# Side-chain replacements in a minibinder against a Strongyloidea lipid-binding protein

The target is the lipid-binding serum glycoprotein C-terminal domain-containing protein from Strongyloidea.

Target sequence: MAVVWIGENVPNCLLDSAHKGNLIQYIATKEMPSISSFLKTSCSLFSLSLCMGHFFPKLHTNYPDQYVDLHFHSYEAPFVQMKNDTMMVNSTFAVDFHIHPMRDHPKSLARLMLVSSSLLHPKIVENRLTANVTKTENHFRQDFSDIGVFSNTFLFLFGKMFSMSTSVMTRWMITKGMPIPVFNNVTISGEIY

Starting binder sequence: MRSEEELIEFLERLFDAVESGNFAELEAILQEAQNSGFSRGDKRAIAFLVRFALEMKEAEEEQ

Modelled complex:
Amino acid sequence: MAVVWIGENVPNCLLDSAHKGNLIQYIATKEMPSISSFLKTSCSLFSLSLCMGHFFPKLHTNYPDQYVDLHFHSYEAPFVQMKNDTMMVNSTFAVDFHIHPMRDHPKSLARLMLVSSSLLHPKIVENRLTANVTKTENHFRQDFSDIGVFSNTFLFLFGKMFSMSTSVMTRWMITKGMPIPVFNNVTISGEIY
Amino acid sequence: MRSEEELIEFLERLFDAVESGNFAELEAILQEAQNSGFSRGDKRAIAFLVRFALEMKEAEEEQ
Repeated sequence: MAVVWIGENVPNCLLDSAHKGNLIQYIATKEMPSISSFLKTSCSLFSLSLCMGHFFPKLHTNYPDQYVDLHFHSYEAPFVQMKNDTMMVNSTFAVDFHIHPMRDHPKSLARLMLVSSSLLHPKIVENRLTANVTKTENHFRQDFSDIGVFSNTFLFLFGKMFSMSTSVMTRWMITKGMPIPVFNNVTISGEIY
Repeated sequence: MRSEEELIEFLERLFDAVESGNFAELEAILQEAQNSGFSRGDKRAIAFLVRFALEMKEAEEEQ
């Protein structure tokens, strides 16, 4: 078995470039059915639908019957640390709260900072680089808010939503894997250290 | 009446039950919620977490 050692400098340079190019971002909007009702600024009085207006009454008061867009973006370049047979990915994101559509409402009404760490076990399957995600830890803190205090219940729910959503997305991307060049019928397999 | 801390502990139990696939425990937890002093807002949070967690678990298993 051949052991291929890949230093952390390669992925860190790629992540730094992606961050500087503003490629590490995502905008969650009402078009996502799983969170559409949650993003409403006004909750239905006659259903058990949970919404942003429940947690931030100022959203209902100042922006009734609208939606919030959540803009996730890297605050600093994510970085990787190789440790034995694991890869730790450390990320700091900002989550900005905007009135939908964000293009027409560029002022952030509130920001949460998100510090995230994920543990991965890289592996090669069918000449593709993939990994198992074994643990993800997320920590949120308020940066500012013009719409009121972030309650502990909100932070708990939002944290769980984020962790579950990113686990699904990360696993999907990792399962697809990254192709490994095959050279002169040499196949590379095994764990990456 | 249940405090915010008690609600969060309850939500954690719900989340763990969904993630582990322990649907008997999930059903028991939901029955307990119906007979507790949770407010309307607390019940909204409970229903949301169950729905969202089940949707995400199903999406993960379809990979």

All structures and binding effects described here are computed predictions, and none has been measured.

Step 1. R44K/L49M changes two residues in the binder's third helix. Arg44 hydrogen bonds to the backbone of target Ser47 and lies along the loop from Leu48 to Leu50, while binder Leu49 rests on target Leu157. With these replacements, engagement with the target will likely be greatly impaired. Lys44 keeps only target Leu48, Met49 touches target Leu157 and Met161, and the salt bridge from binder Glu12 to target Lys160 disappears. The looser hold on the loop may contribute, though either replacement could be responsible.

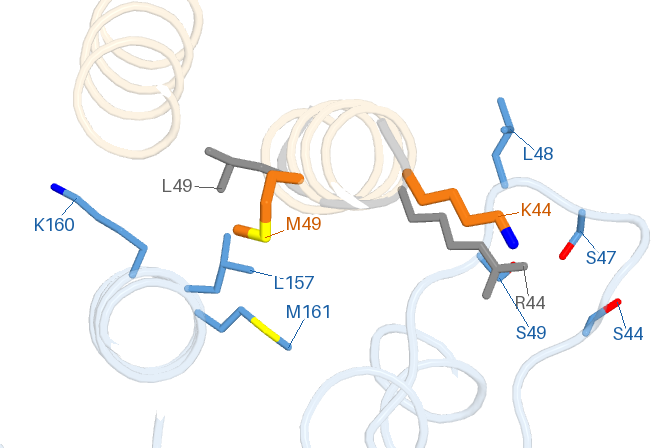
R44K/L49M near target Ser47, Leu48, Leu157 and Met161, with old side chains gray, new ones orange and target residues blue. Here and below, any dashes link polar atoms that lie close in one sampled model; only those that persist from model to model count as bonds in the text.

Step 2. In A45I/Q63A, binder Ala45 only grazes target Leu50 and Leu157, and the terminal Gln63 contacts target Trp172 and hydrogen bonds to the Val168 backbone. The predicted verdict is an improved binder, which becomes the parent sequence. Ile45 reaches target Leu50, Phe55 and Thr153, and Ala63 sits against target Arg171 and Trp172. Target Leu157 also trades its contact with binder Leu11 for one with Phe48. Isoleucine plausibly fills a mostly hydrophobic space that alanine leaves open, although the two replacements are not tested separately.

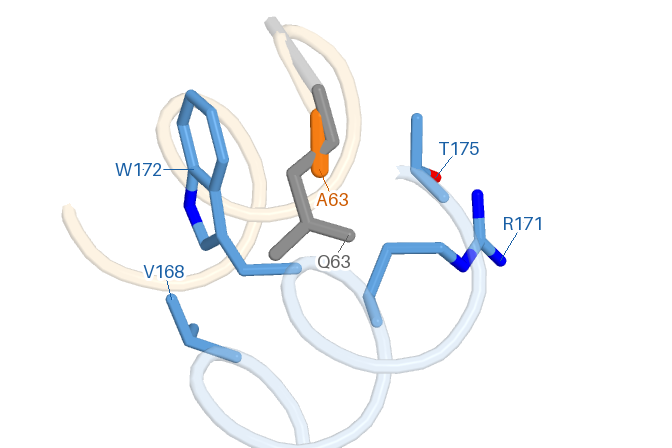
Q63A beside target Val168, Arg171, Trp172 and Thr175.

Step 3. F52Y/E60L alters binder Phe52, which lies among target Ser34, Ile35, Met161 and Met164, and Glu60, which now hydrogen bonds to target Ser167 and leans on Arg171. Introduced into the parent sequence, the pair produces essentially no net change in predicted binding and is not kept. Tyr52 retains the ring contacts and adds a hydrogen bond to target Ser165. Leu60 touches target Ser167, Val168 and Arg171, with a backbone hydrogen bond to the arginine. These gains may be offset by the loss of the binder's Glu12 salt bridge and of the Ala63 contact with target Trp172.

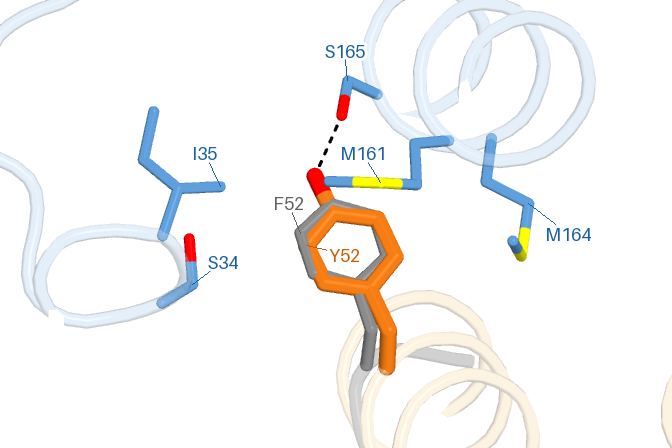
F52Y among target Ser34, Ile35, Met161, Met164 and Ser165.

Step 4. L7F/L11W enlarges two leucines in the binder's first helix, where Leu7 brushes target Thr153 and Leu11 rests against target Phe156. When the pair is introduced, the complex is predicted to be much weaker. The variant cannot be placed reliably on the target, so there are no new contacts to read. The rings may crowd the interface or disturb the binder's own helical packing.

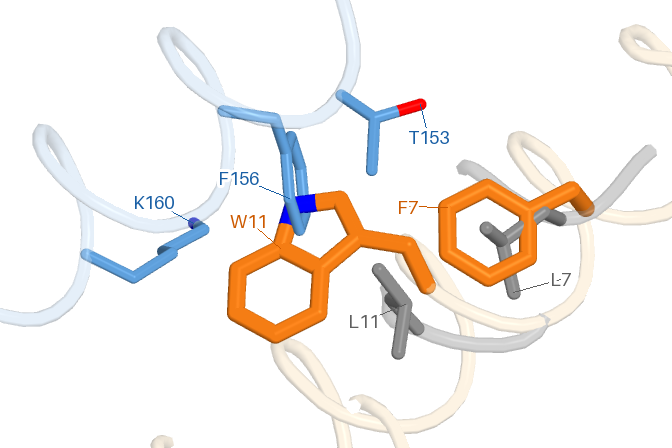
L7F/L11W laid onto the parent's pose, with target Thr153, Phe156 and Lys160.

Step 5. R44K/L49N returns to binder Arg44, here contacting target Leu48 and the Ser47 backbone, and binder Leu49, still on target Leu157. The modelled interaction loses a great deal of strength against the parent sequence. No dependable binding geometry emerges. Burying a polar amide against a leucine would probably be costly, but R44K is present again, so the loss cannot be assigned to Asn49 alone.

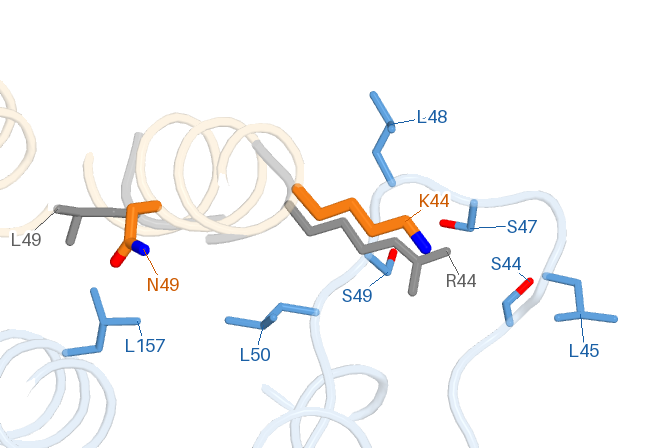
R44K/L49N with target Ser47, Leu48, Ser49, Leu50 and Leu157.

Step 6. M56F/E62K replaces binder Met56, which lies across target Met164 and Val168, and Glu62, which has no lasting target contact. If the binder takes on this pair, its engagement is expected to be severely impaired. Phe56 keeps both neighbors and adds target Ser165, while Lys62 stays off the interface. The contacts do not explain the loss. A rigid ring may fit less well than flexible methionine, or the charge reversal may matter.

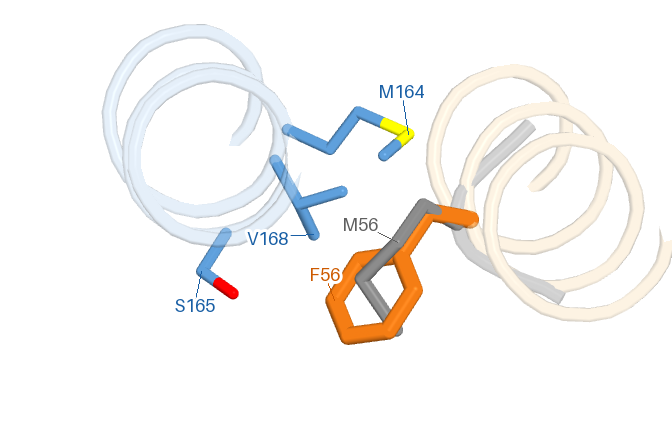
M56F against target Met164, Ser165 and Val168.

Step 7. E12Q/F52Y involves binder Glu12, which rests on target Phe156 and forms the salt bridge with Lys160, and Phe52, between target Ser34, Ile35, Met161 and Met164. The computed verdict is a better binder, and it becomes the parent sequence, retaining A45I/Q63A. Gln12 stays on target Phe156 and now hydrogen bonds to Lys160, and Tyr52 again bonds to target Ser165. The hydroxyl probably adds a useful polar contact without sacrificing ring packing. Still, the same tyrosine gives no net gain in step 3, so its partner replacement seems to matter.

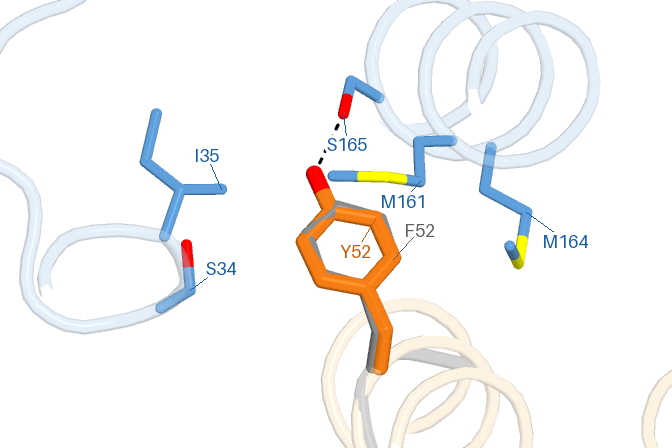
F52Y with target Ser165 and the surrounding Ser34, Ile35, Met161 and Met164.

Step 8. E19F/E60L makes two binder glutamates hydrophobic. Glu19 scarcely reaches target Met164, and Glu60 hydrogen bonds to target Ser167 beside Arg171. In the parent sequence, the pair produces a loss in predicted binding. Phe19 settles on target Met164 and Leu60 on target Ser167, Val168 and Arg171, while binder Arg44 gains a hydrogen bond to the target Ser49 backbone. As in step 3, however, the Ser167 hydrogen bond goes and binder Ala63 leaves target Trp172. The extra hydrophobic contact apparently does not repay those costs.

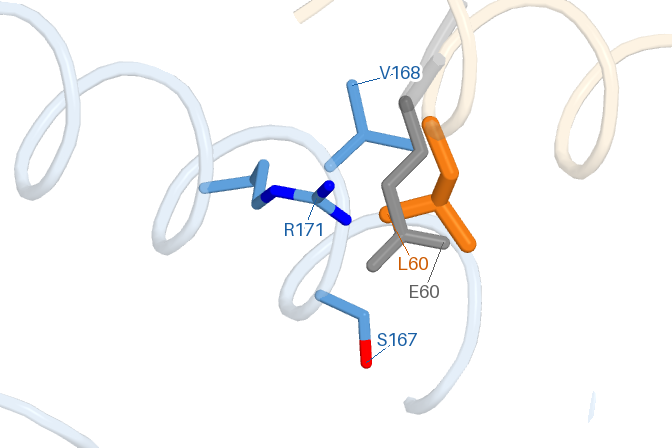
E60L beside target Ser167, Val168 and Arg171.

Step 9. E19F/R44K changes binder Glu19, at the fringe of target Met164, and Arg44, which in this parent touches only target Leu48. With both introduced, the modelled complex is weaker. Phe19 again meets Met164 and Lys44 keeps Leu48, so the contacts offer no clear cause. The loss is smaller than in steps 1 and 5, hinting that replacing binder Leu49 adds damage there, although the parents differ.

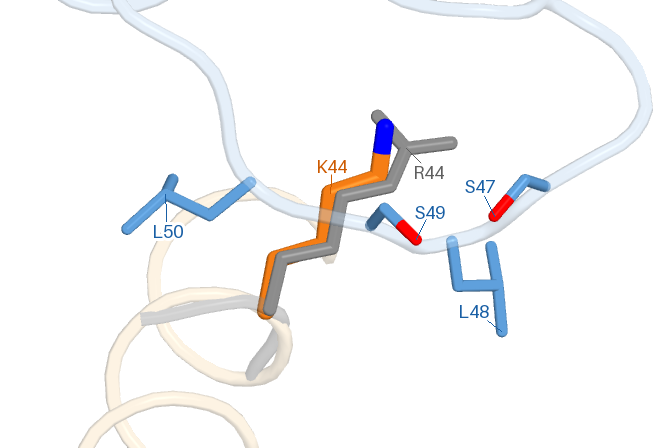
R44K along the target loop from Ser47 to Leu50.

Step 10. Y52F/E60Y removes the binder hydroxyl that bonds to target Ser165 and replaces the glutamate that contacts target Ser167 and Arg171. The variant's interaction is predicted to lose much of the parent sequence's strength. Its position on the target is too uncertain to assign contacts. Since Phe52 is compatible with a well-defined complex in earlier designs, suspicion falls more on the bulky Tyr60, or on the combination.

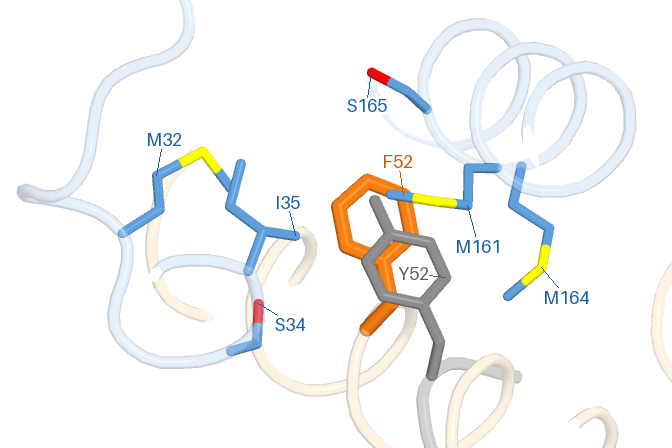
Y52F among target Met32, Ser34, Ile35, Met161, Met164 and Ser165.

Step 11. F15L/E60Y changes binder Phe15, which covers target Lys160 and Met164, and Glu60, next to target Ser167 and Arg171. A binder carrying both will likely engage the target far less well. Leu15 touches target Ser163 and Met164 but not Lys160, and Tyr60 moves to target Val168 and Trp172. The change of partners at both sites suggests a shifted binder. Both E60Y variants fare badly, though losing the Phe15 ring may also count here.

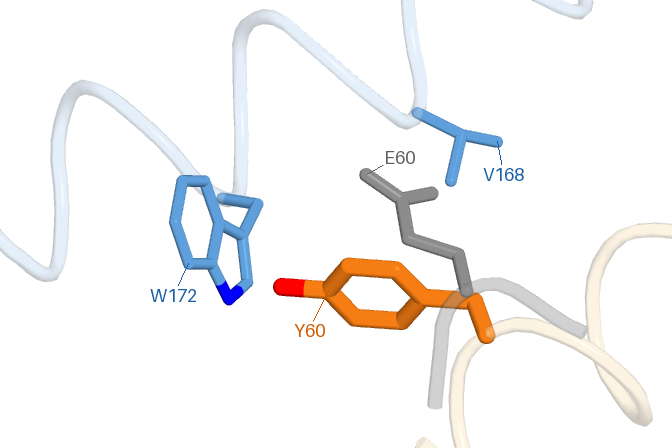
E60Y with target Val168 and Trp172, the parent binder laid onto the variant's pose.

Step 12. L11F/E19M replaces binder Leu11, on target Phe156, and Glu19, marginally in reach of target Met164. The prediction is a strongly impaired binder. No trustworthy pose is found. Taken with step 4, this suggests that binder position 11 lacks room for an aromatic ring, although neither step changes it alone.

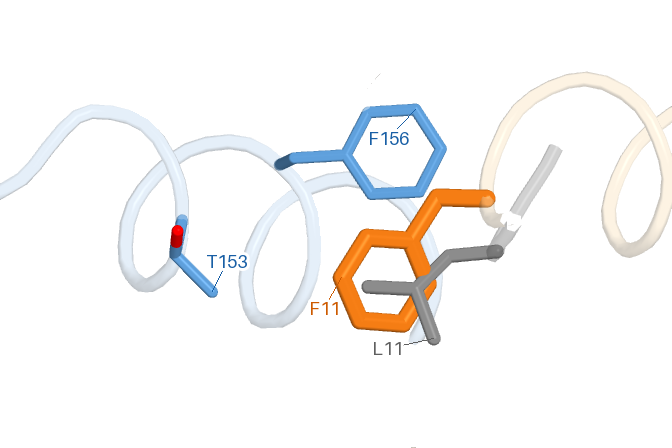
L11F laid onto the parent's pose, with target Thr153 and Phe156.

Step 13. F48V/A53V acts on binder Phe48, which nestles among target Phe38, Leu50, Leu157 and Met161, and Ala53, which touches target Met164. Placed in the parent sequence, the pair produces a large loss in computed binding. Val48 reaches only the target loop from Leu48 to Leu50, and Val53 has no persistent contact. Binder Arg51 and Tyr52 let go of target Ser34, and Ile45 leaves target Thr153, while the first helix picks up contacts with target Phe156 and Leu157. Valine is probably too short to fill the phenylalanine's pocket, and its branching may also crowd position 53.

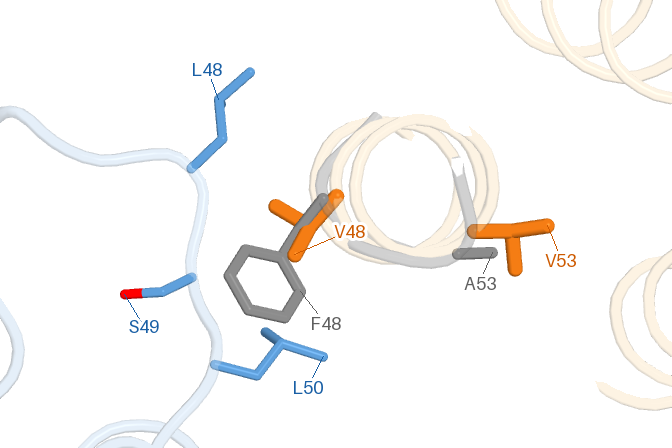
F48V/A53V with target Leu48, Ser49 and Leu50, the parent binder laid onto the variant's pose.

Step 14. E60R/A63M reverses the charge of binder Glu60, beside target Ser167 and Arg171, and lengthens Ala63, on target Arg171 and Trp172. The resulting complex is predicted to be about as tight as before, and the parent sequence stays. Arg60 lies along target Ser167, Val168 and Arg171 without the hydrogen bond, and Met63 keeps alanine's partners. An acid at position 60 therefore seems dispensable, perhaps because another flexible, polar side chain can occupy the same edge.

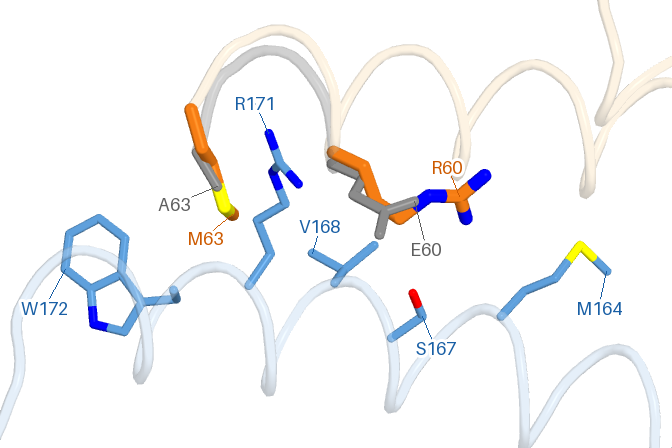
E60R/A63M with target Met164, Ser167, Val168, Arg171 and Trp172.

Step 15. R51N/M56Y replaces binder Arg51, which hydrogen bonds to the target Ser34 backbone, and Met56, on target Met164 and Val168. The interaction is expected to fall far below the strength of the parent sequence. Asn51 makes no stable contact, binder Tyr52 also loses Ser34, and Tyr56 touches target Met164, Ser165 and Val168. Asparagine is likely too short to hold that loop, and a ring at position 56 accompanies a large loss, as in step 6.

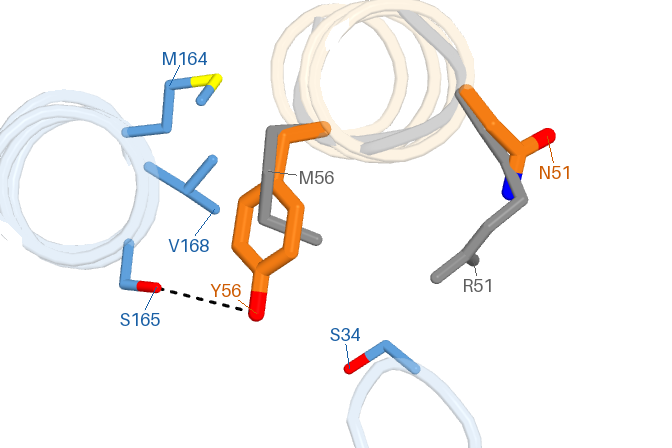
R51N/M56Y with target Ser34, Met164, Ser165 and Val168.

The best design overall is the one from step 7, carrying E12Q/A45I/F52Y/Q63A. It is predicted to bind far better than the starting design, and its interface is modelled with confidence.

Final binder sequence: MRSEEELIEFLQRLFDAVESGNFAELEAILQEAQNSGFSRGDKRIIAFLVRYALEMKEAEEEA

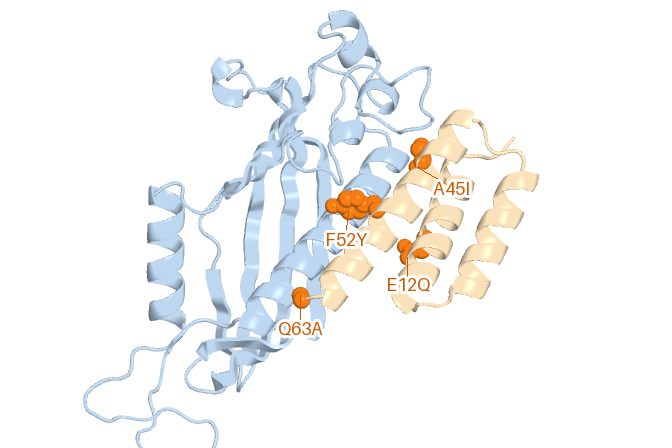
The whole final complex, with the target pale blue, the binder pale orange and the side chains that differ from the start as orange spheres.

The predictions favor a binder whose third helix covers the target's hydrophobic surface with closely fitted side chains. Binder Ile45 meets target Leu50 and Phe55, Phe48 sits between target Phe38 and Met161, and Leu49 rests on target Leu157. A small Ala53 and a flexible Met56 lie over target Met164. From the binder's first helix, Ile8 and Leu11 offer aliphatic surfaces to target Phe156, and Phe15 spreads a ring over target Lys160 and Met164.

Around this core, the favored design uses polar groups that reach specific partners: binder Glu4 to target Asn152 and Thr153, Gln12 to target Lys160, Arg51 to the target Ser34 backbone, and Tyr52 to target Ser165. Arginine remains the preferred choice at binder position 44, position 60 appears to suit a flexible charged residue, and position 63 accepts alanine or methionine.

The predictions argue against aromatic rings at binder positions 7, 11, 19, 56 and 60, against shortening Phe15, Phe48 or Arg51, and against replacing Leu49 or enlarging Ala53. Because every step changes two residues, each of these preferences is an inference, and added contacts alone are a poor guide to better predicted binding.